# Mutating a minibinder against a nuclear transport factor 2 family protein

The target was a nuclear transport factor 2 family protein from Christiangramia, possibly a single domain of it.

Target sequence: MKKAILIIFSMFLFISCNKANKEDSTVRYTQDSDEISTLKTVIQNYEKGEWDQYRSHFSDTVKMYYNSREAMNIDAVVAMHQENNAALSSYEFPDAKDEFEMVVTDADETWVNFWGEWQGTIAENDSTVYIPVHITARFEDGKIVEEHLYFDNSGITQALTKLEETRTKAQDSLK

Starting binder, 67 residues: MDEFERMVRRYARKIFEFYKDTRNPEVLEKLIYSFRQLLYQLVDDPERFEELWDLFNRLLEEMIAAE

Folding the sequences together gives this model.
């Protein structure tokens, strides 16, 4: 049973009296940063199956929460991606749907947020599944140290159920 | 003017768009809770927090009702 994910975002904006056009003097909420570029690269590594490069962007002790209150480590996440992706003929986050932002807190914590749509095609039956995904990732020293993903897997679950039903009906028809 | 208000409006819209695509209320609840925790960490003044939280909920409810 998966309950609501308890996510603690420690994000603060320094609110000093900044009402003038002093853009670029204090950047607490931006859509362009080195950390955003790193998360873009992580997504590209995922799409290309470049798992060594993928791993290189995470701390060895990263805690990764995939739609769950229980953390996975980087080895478990990579293994999961490799296993899941072996059943797919294609998997990607189309660039046109990708949105990024970064927030820096009072405690100097850097968080990057991503909104996108995962598109995967099941190799066995050519069914394409579309899953909106939200990622929030905390960075320290240019590496991801904590990551949370939110998504609804009902579409892929339904697709797999239909595939199993087709196999069952084919077997039954051999009567 | 208000950077926090712009953030609230953006998040309400993004969470609504996510909900419209998925129609999964359990995931919606997770995203709303996640945003409340973010806002709580970002805004120290309790009165200002409640104003922004009320704005968020009003915007989200209006968008859902207009579906």
């Amino acid at each position: 049973m998966k309950k609501a994910i308890l996510i603690i975002f420690s994000m603060f904006l320094f609110i000093s009296c900044n009402k003038a056009n002093k853009e670029d003097s204090t950047v607490r909420y931006t859509q362009d940063s080195d950390e955003i570029s790193t998360l873009k690269t992580v997504i590209q590594n995922y799409e290309k199956g470049e798992w060594d490069q993928y791993r290189s962007h995470f701390s060895d002790t990263v805690k990764m929460y995939y739609n769950s209150r229980e953390a996975m480590n980087i080895d478990a996440v990579v293994a999961m991606h490799q296993e899941n992706n072996a059943a797919l003929s294609s998997y990607e986050f189309p660039d046109a749907k990708d949105e990024f932002e970064m927030v820096v807190t009072d405690a100097d914590e850097t968080w990057v947020n991503f909104w996108g749509e995962w598109q995967g095609t099941i190799a066995e039956n050519d069914s394409t599944v579309y899953i909106p995904v939200h990622i929030t990732a905390r960075f320290e020293d240019g590496k991801i140290v904590e990551e949370h993903l939110y998504f609804d897997n009902s579409g892929i679950t339904q697709a797999l159920t239909k595939l199993e039903e087709t196999r069952t009906k084919a077997q039954d028809s051999l009567k | 003017m208000d950077e926090f208000e712009r953030m609230v409006r953006r998040y309400a819209r993004k969470i609504f768009e996510f909900y419209k695509d998925t129609r999964n209320p359990e995931v919606l609840e997770k995203l709303i809770y996640s945003f409340r925790q973010l806002l709580y960490q970002l805004v120290d003044d309790p009165e200002r927090f409640e104003e922004l939280w009320d704005l968020f909920n009003r915007l989200l409810e209006e968008m859902i009702a207009a579906e």

All structures here, and every gain or loss in binding, were computed rather than measured.

The binder laid two helices across the target's strands. On helix 1, Arg10 and Lys14 formed salt bridges in the target's acidic Glu99/Glu101 patch, Tyr11 hydrogen-bonded to Asn113, and Ile15 and Phe18 rested against Trp115. On helix 2, Val27, Leu31 and Ser34 met the target's Asp152, His134 and Tyr150, respectively.

Each candidate was built on the working design, the best so far, and replaced it only if predicted to bind better.

## Candidate 1: R10K

As a result of R10K, predicted affinity rose. Lysine kept both salt bridges to the target's Glu99 and Glu101, giving up arginine's hydrogen bond to Tyr29. The gain may have come from helix 2, where Val27 reached the target's Phe151 and Lys30 reached Tyr150 and the Asn67 backbone. R10K was carried forward.

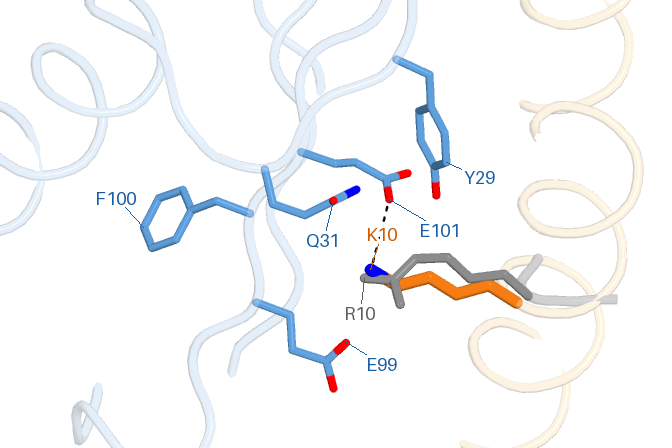
R10K near the target's Tyr29, Glu99 and Glu101, with the old side chain gray, the new one orange and target residues blue. Dashes in these pictures mark polar contacts in a single prediction; the description keeps to bonds found in a majority of the models.

## Candidate 2: T22F

One would have expected the T22F variant to bind more weakly than the working design. Like threonine, phenylalanine touched the target's Pro132 and Asp152. Its bulk may have nudged helix 2, since Val27 lost the target's Phe151 and Ser34 its hydrogen bond to Tyr150.

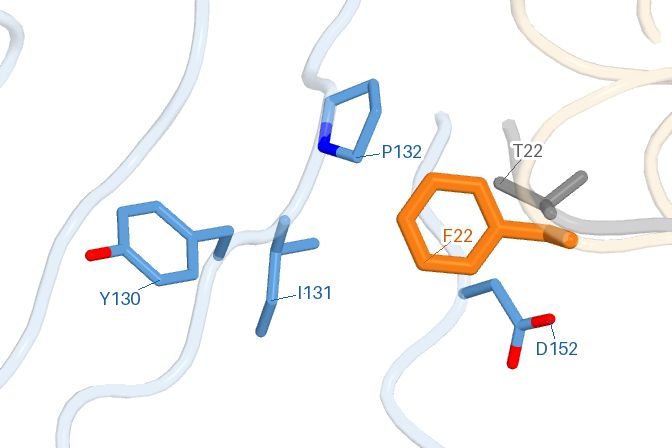
T22F beside the target's Pro132 and Asp152.

## Candidate 3: K14V/D21M

According to the prediction, K14V/D21M made the binder far worse at holding the target. No reliable bound arrangement emerged. D21M removed a like charge near the target's Glu117, but K14V removed the lysine that paired with Glu99 and lay against Trp115. The latter seemed the likelier cause, though neither was tested alone.

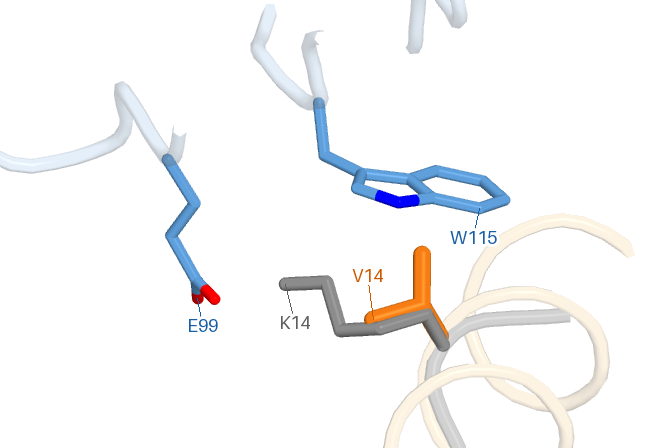
K14V, laid onto the earlier design's pose, with the target's Glu99 and Trp115.

## Candidate 4: F18M

In this binder, F18M reduced predicted binding. Methionine still touched the target's Trp115, Pro132 and Val133, while binder Val27 lost Phe151. A flat, rigid ring probably filled this hydrophobic patch better than a flexible chain.

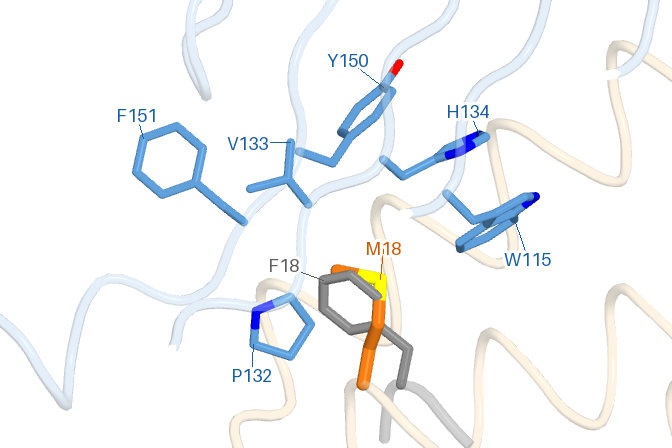
F18M among the target's Trp115, Pro132 and Val133.

## Candidate 5: F18M/L42A

Given F18M/L42A, the binder was predicted to bind worse. Met18 again kept phenylalanine's partners. On helix 2, Ala42 retained the backbone hydrogen bond to the target's Arg28 but lost leucine's contact with Val103, and binder Val27 and Lys30 lost Phe151 and Asn67. Since F18M was unfavorable alone, the loss could not be pinned on L42A.

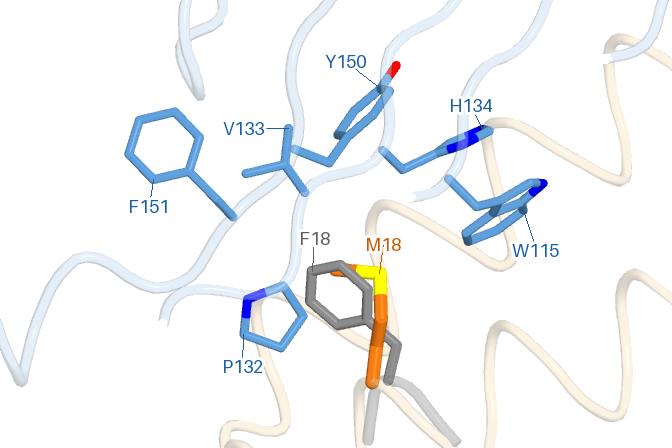
F18M, from the double mutant, near the target's Trp115, Pro132 and Val133.

## Candidate 6: F4W/S34W

Relative to the working design, F4W/S34W was expected to bind worse. Phe4 had only grazed the target's Arg28, whereas Trp4 lay against Arg28 and Tyr29. Trp34 traded serine's hydrogen bond to Tyr150 for broad contact with Asn113, Trp115, His134, Thr136 and Tyr150. However, binder Ile15 lost Trp115 and Val27 lost Phe151, suggesting that the added bulk displaced existing packing.

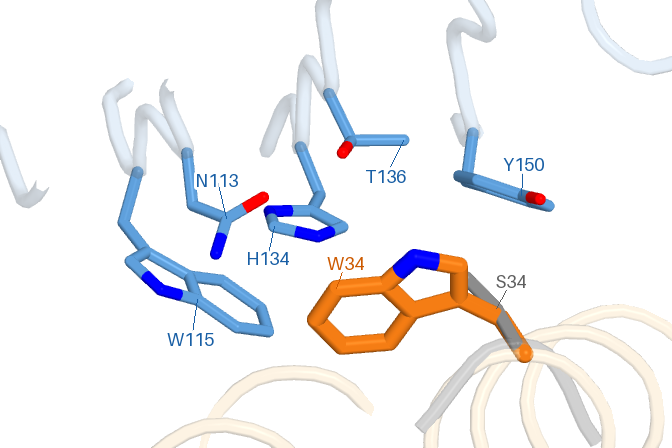
S34W among the target's Asn113, Trp115, His134, Thr136 and Tyr150.

## Candidate 7: K14W

With K14W, predicted affinity fell sharply. The binder could no longer be placed with confidence. Lysine offered a hydrocarbon stem to the target's Trp115 and a charged tip to Glu99. Tryptophan could not supply that charge and may also have been too bulky.

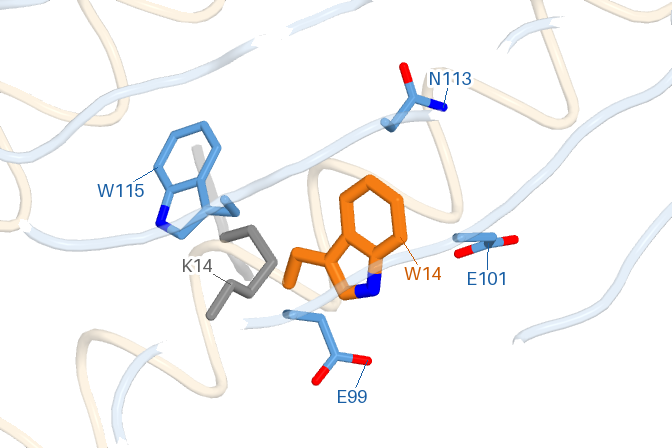
K14W near the target's Glu99 and Trp115.

## Candidate 8: D44N

The D44N variant was expected to hold the target less tightly. This loop aspartate sat near the target's like-charged Asp106 and hydrogen-bonded to it through the backbone. Asparagine removed the repulsion and made its own hydrogen bond, but the backbone bond disappeared. That trade may have been unfavorable, though the contacts gave no clear explanation.

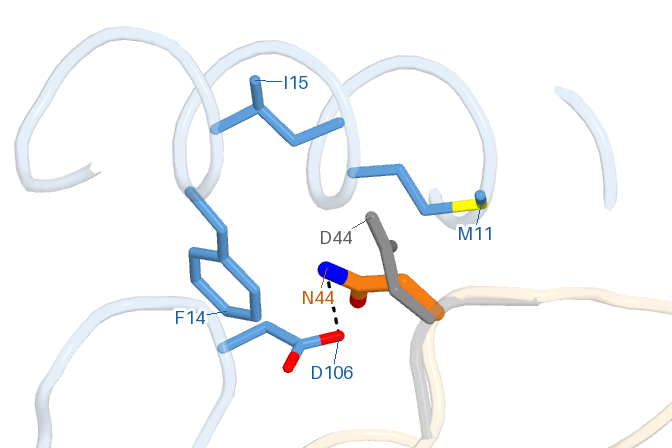
D44N near the target's Asp106, with the old binder laid onto the new pose.

## Candidate 9: K30A/L38K

The prediction was that K30A/L38K weakened the binder's hold. Ala30 still touched the target's Tyr150 but lost the hydrogen bond to the Asn67 backbone. Lys38 met Trp111, where leucine had skimmed Val103 and Asn113. Binder Tyr11, Val27 and Ser34 also lost contacts, and either mutation could have been responsible.

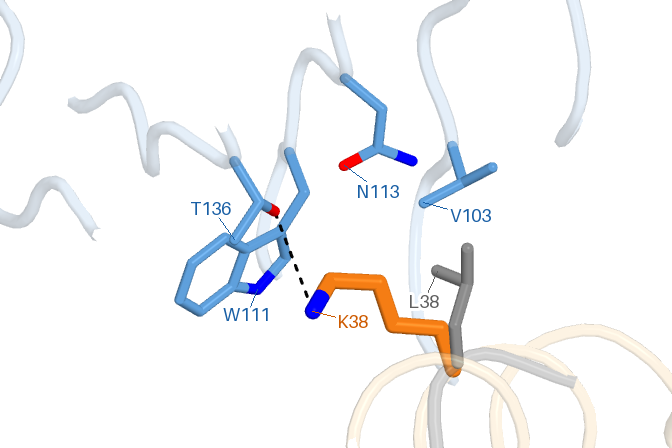
L38K near the target's Val103, Trp111 and Asn113, with the old binder laid onto the new pose.

## Candidate 10: M7I

M7I lowered binding in the model. Isoleucine kept methionine's contact with the target's Tyr29, and binder Lys10 gained a hydrogen bond there, but Tyr11 lost its packing against Asn113. A branched side chain may have fitted less comfortably.

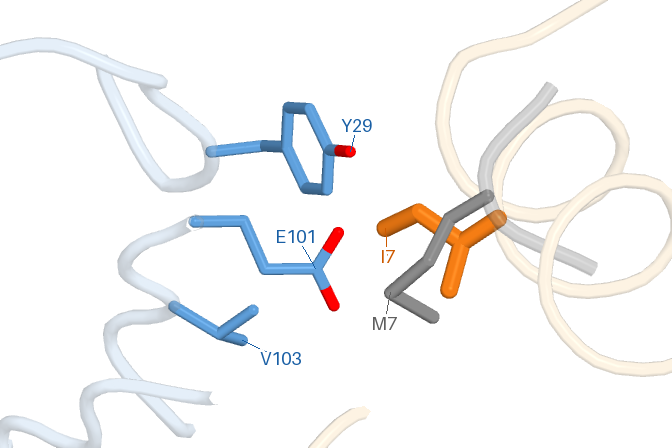
M7I beside the target's Tyr29, Glu101 and Val103.

## Candidate 11: M7D

Once given M7D, the binder was predicted to bind far worse. No dependable complex was found. Aspartate replaced a hydrophobic partner for the target's Tyr29 with a negative charge near Glu101, probably incurring both repulsion and the cost of shedding water.

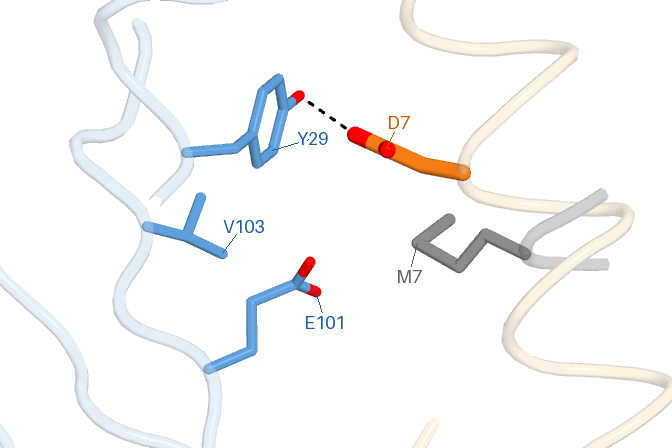
M7D near the target's Tyr29, Glu101 and Val103.

## Candidate 12: Y11Q

Against the working design, Y11Q was computed to bind much more weakly. Tyrosine had hydrogen-bonded to the target's Glu101 and Asn113 and nestled against both and Trp115. Glutamine kept only the bond to Glu101, suggesting that the ring's packing mattered greatly.

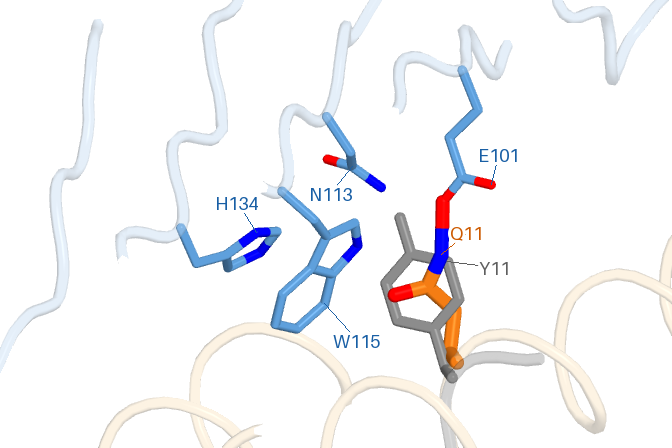
Y11Q with the target's Glu101, Asn113 and Trp115.

## Candidate 13: E3I/L38G

As a result of E3I/L38G, much predicted affinity was lost. The binding geometry became uncertain. Glu3 had rested against the target's Tyr29, while Leu38 made only glancing contacts. Glycine tends to destabilize helices and may have loosened helix 2, but the two effects could not be separated.

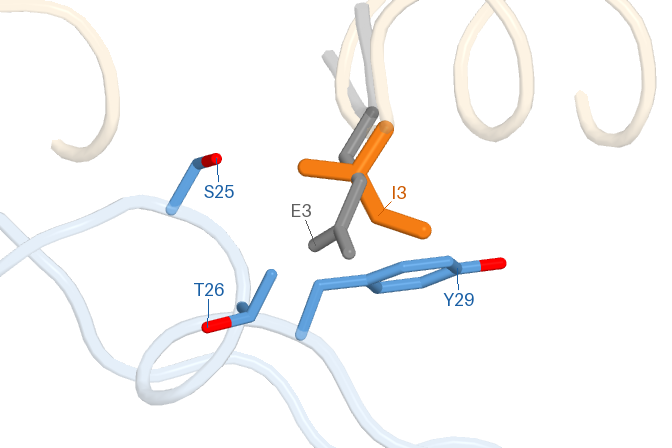
E3I near the target's Thr26 and Tyr29.

## Candidate 14: V27F

One would have expected the V27F variant to bind far more tightly. Phenylalanine kept valine's contacts with the target's Phe151 and Asp152 and added Tyr150, plausibly filling space beside these aromatic residues. Binder Glu3 gained hydrogen bonds to the backbone of the target's Arg28 and Tyr29, while Lys30, Ser34 and Gln41 lost hydrogen bonds. V27F joined the working design.

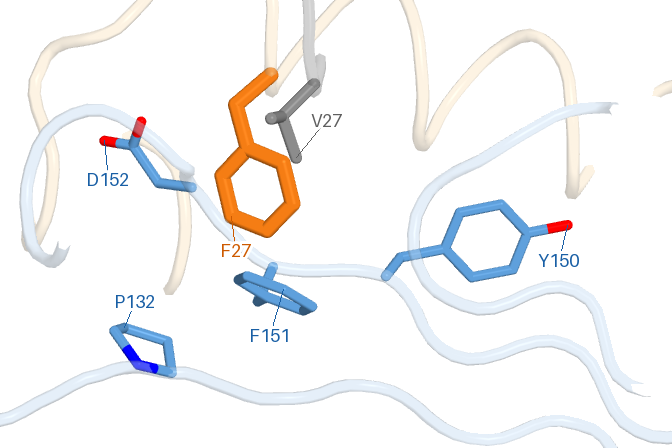
V27F beside the target's Tyr150, Phe151 and Asp152.

## Candidate 15: Y11R

According to the prediction, Y11R left the binder worse at holding the target. Arginine formed a salt bridge with the target's Glu101 and touched Asn113 and Trp115, but lost tyrosine's hydrogen bond to Asn113. Binder Lys10 meanwhile lost its own bridge to Glu101, so the new charge apparently displaced an existing pairing. Extra hydrophobic contacts elsewhere did not compensate.

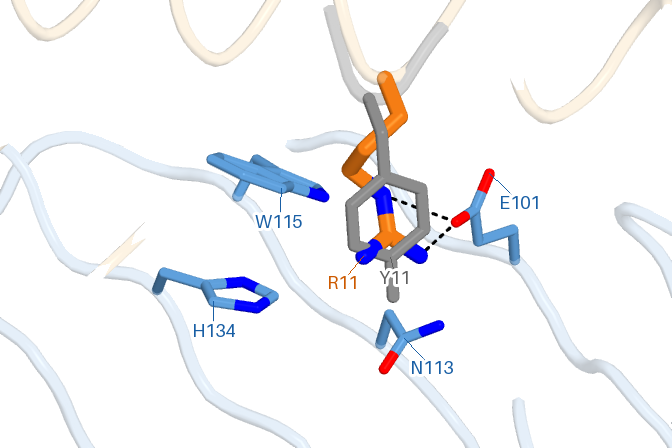
Y11R with the target's Glu101, Asn113 and Trp115.

## Candidate 16: L42A/D44S

In this binder, L42A/D44S boosted predicted binding. Leu42 now interacted only through its backbone, and alanine kept those hydrogen bonds to the target's Arg28 and Asp106. Ser44 removed the repulsion with Asp106 and added a hydrogen bond while, unlike Asn44, preserving the backbone one. Binder Leu38 also settled against Val103. Neither mutation could be credited alone, and both were carried forward.

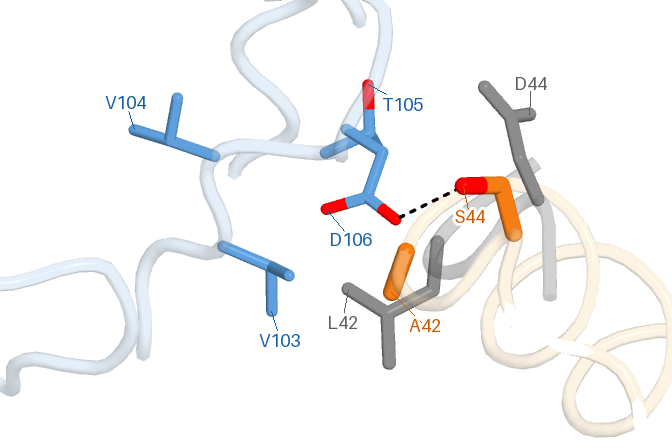
L42A/D44S near the target's Val103, Thr105 and Asp106.

## Candidate 17: K14I/Q41N

With K14I/Q41N, the binder was expected to bind worse. Ile14 still touched the target's Glu99 and Trp115 but could not form the salt bridge. The shorter Asn41 kept the contacts with Thr105 and Asp106 but lost glutamine's hydrogen bond to Trp111. Either loss could have contributed.

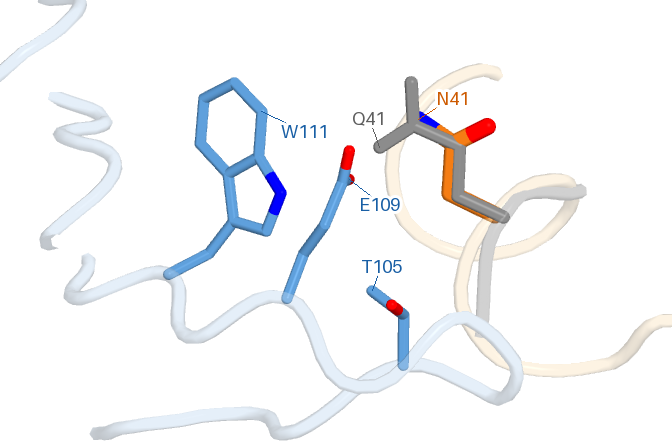
Q41N near the target's Thr105, Glu109 and Trp111.

## Candidate 18: I15R

Relative to the working design, I15R was predicted to bind far worse. Isoleucine had sat against the target's Trp115, whereas arginine only brushed Trp115 and His134. Binder Arg6 and Thr22 also lost Tyr29 and Pro132, suggesting that a long, charged residue here unseated helix 1.

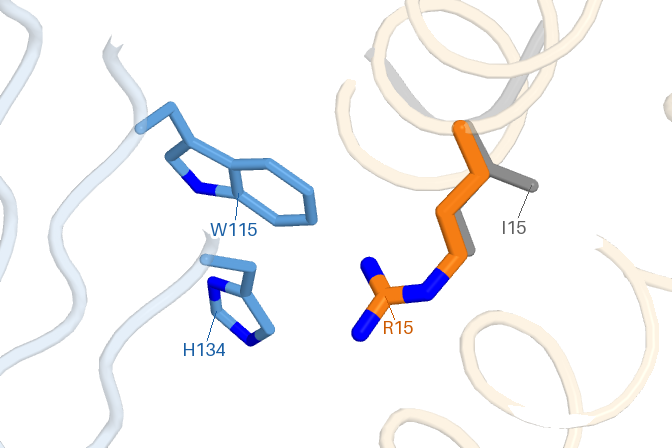
I15R beside the target's Trp115 and His134.

## The final design

Candidate 16, carrying R10K/V27F/L42A/D44S, was the best overall. It had a confidently modelled interface and was predicted to bind far better than the starting design.

Final sequence: MDEFERMVRKYARKIFEFYKDTRNPEFLEKLIYSFRQLLYQAVSDPERFEELWDLFNRLLEEMIAAE

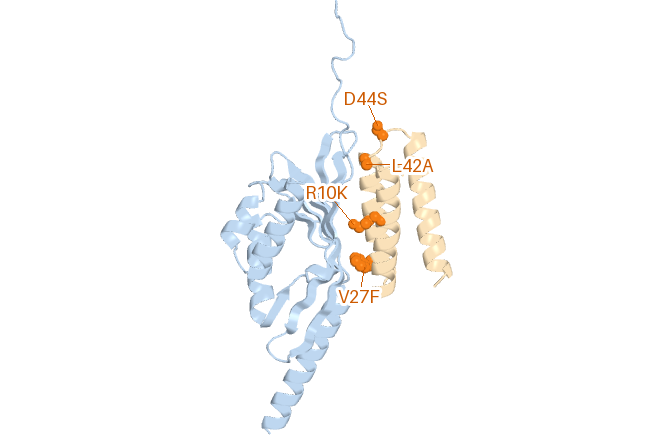
The final complex, with the target pale blue, the binder pale orange and side chains differing from the start as orange spheres.

## What this target wants

The predictions favored hydrophobic packing around the target's Trp115, supplied by binder Tyr11, Ile15 and Phe18, with Tyr11 also hydrogen-bonding to Glu101 and Asn113. They favored lysines at binder positions 10 and 14 facing the acidic patch, methionine at 7 against Tyr29, and especially phenylalanine at 27 against Tyr150 and Phe151. Near the target's Asp106, they favored small, uncharged Ala42 and Ser44 together, with backbone hydrogen bonds intact.

They argued against charge at binder positions 7 and 15, replacing the rings at 11 and 18, removing the charge at 14, and a bulky ring at 22. Tryptophan at 4 and 34 and glycine at 38 were suspect, but were tested only in double mutants. New contacts did not reliably improve predicted binding when established ones were lost.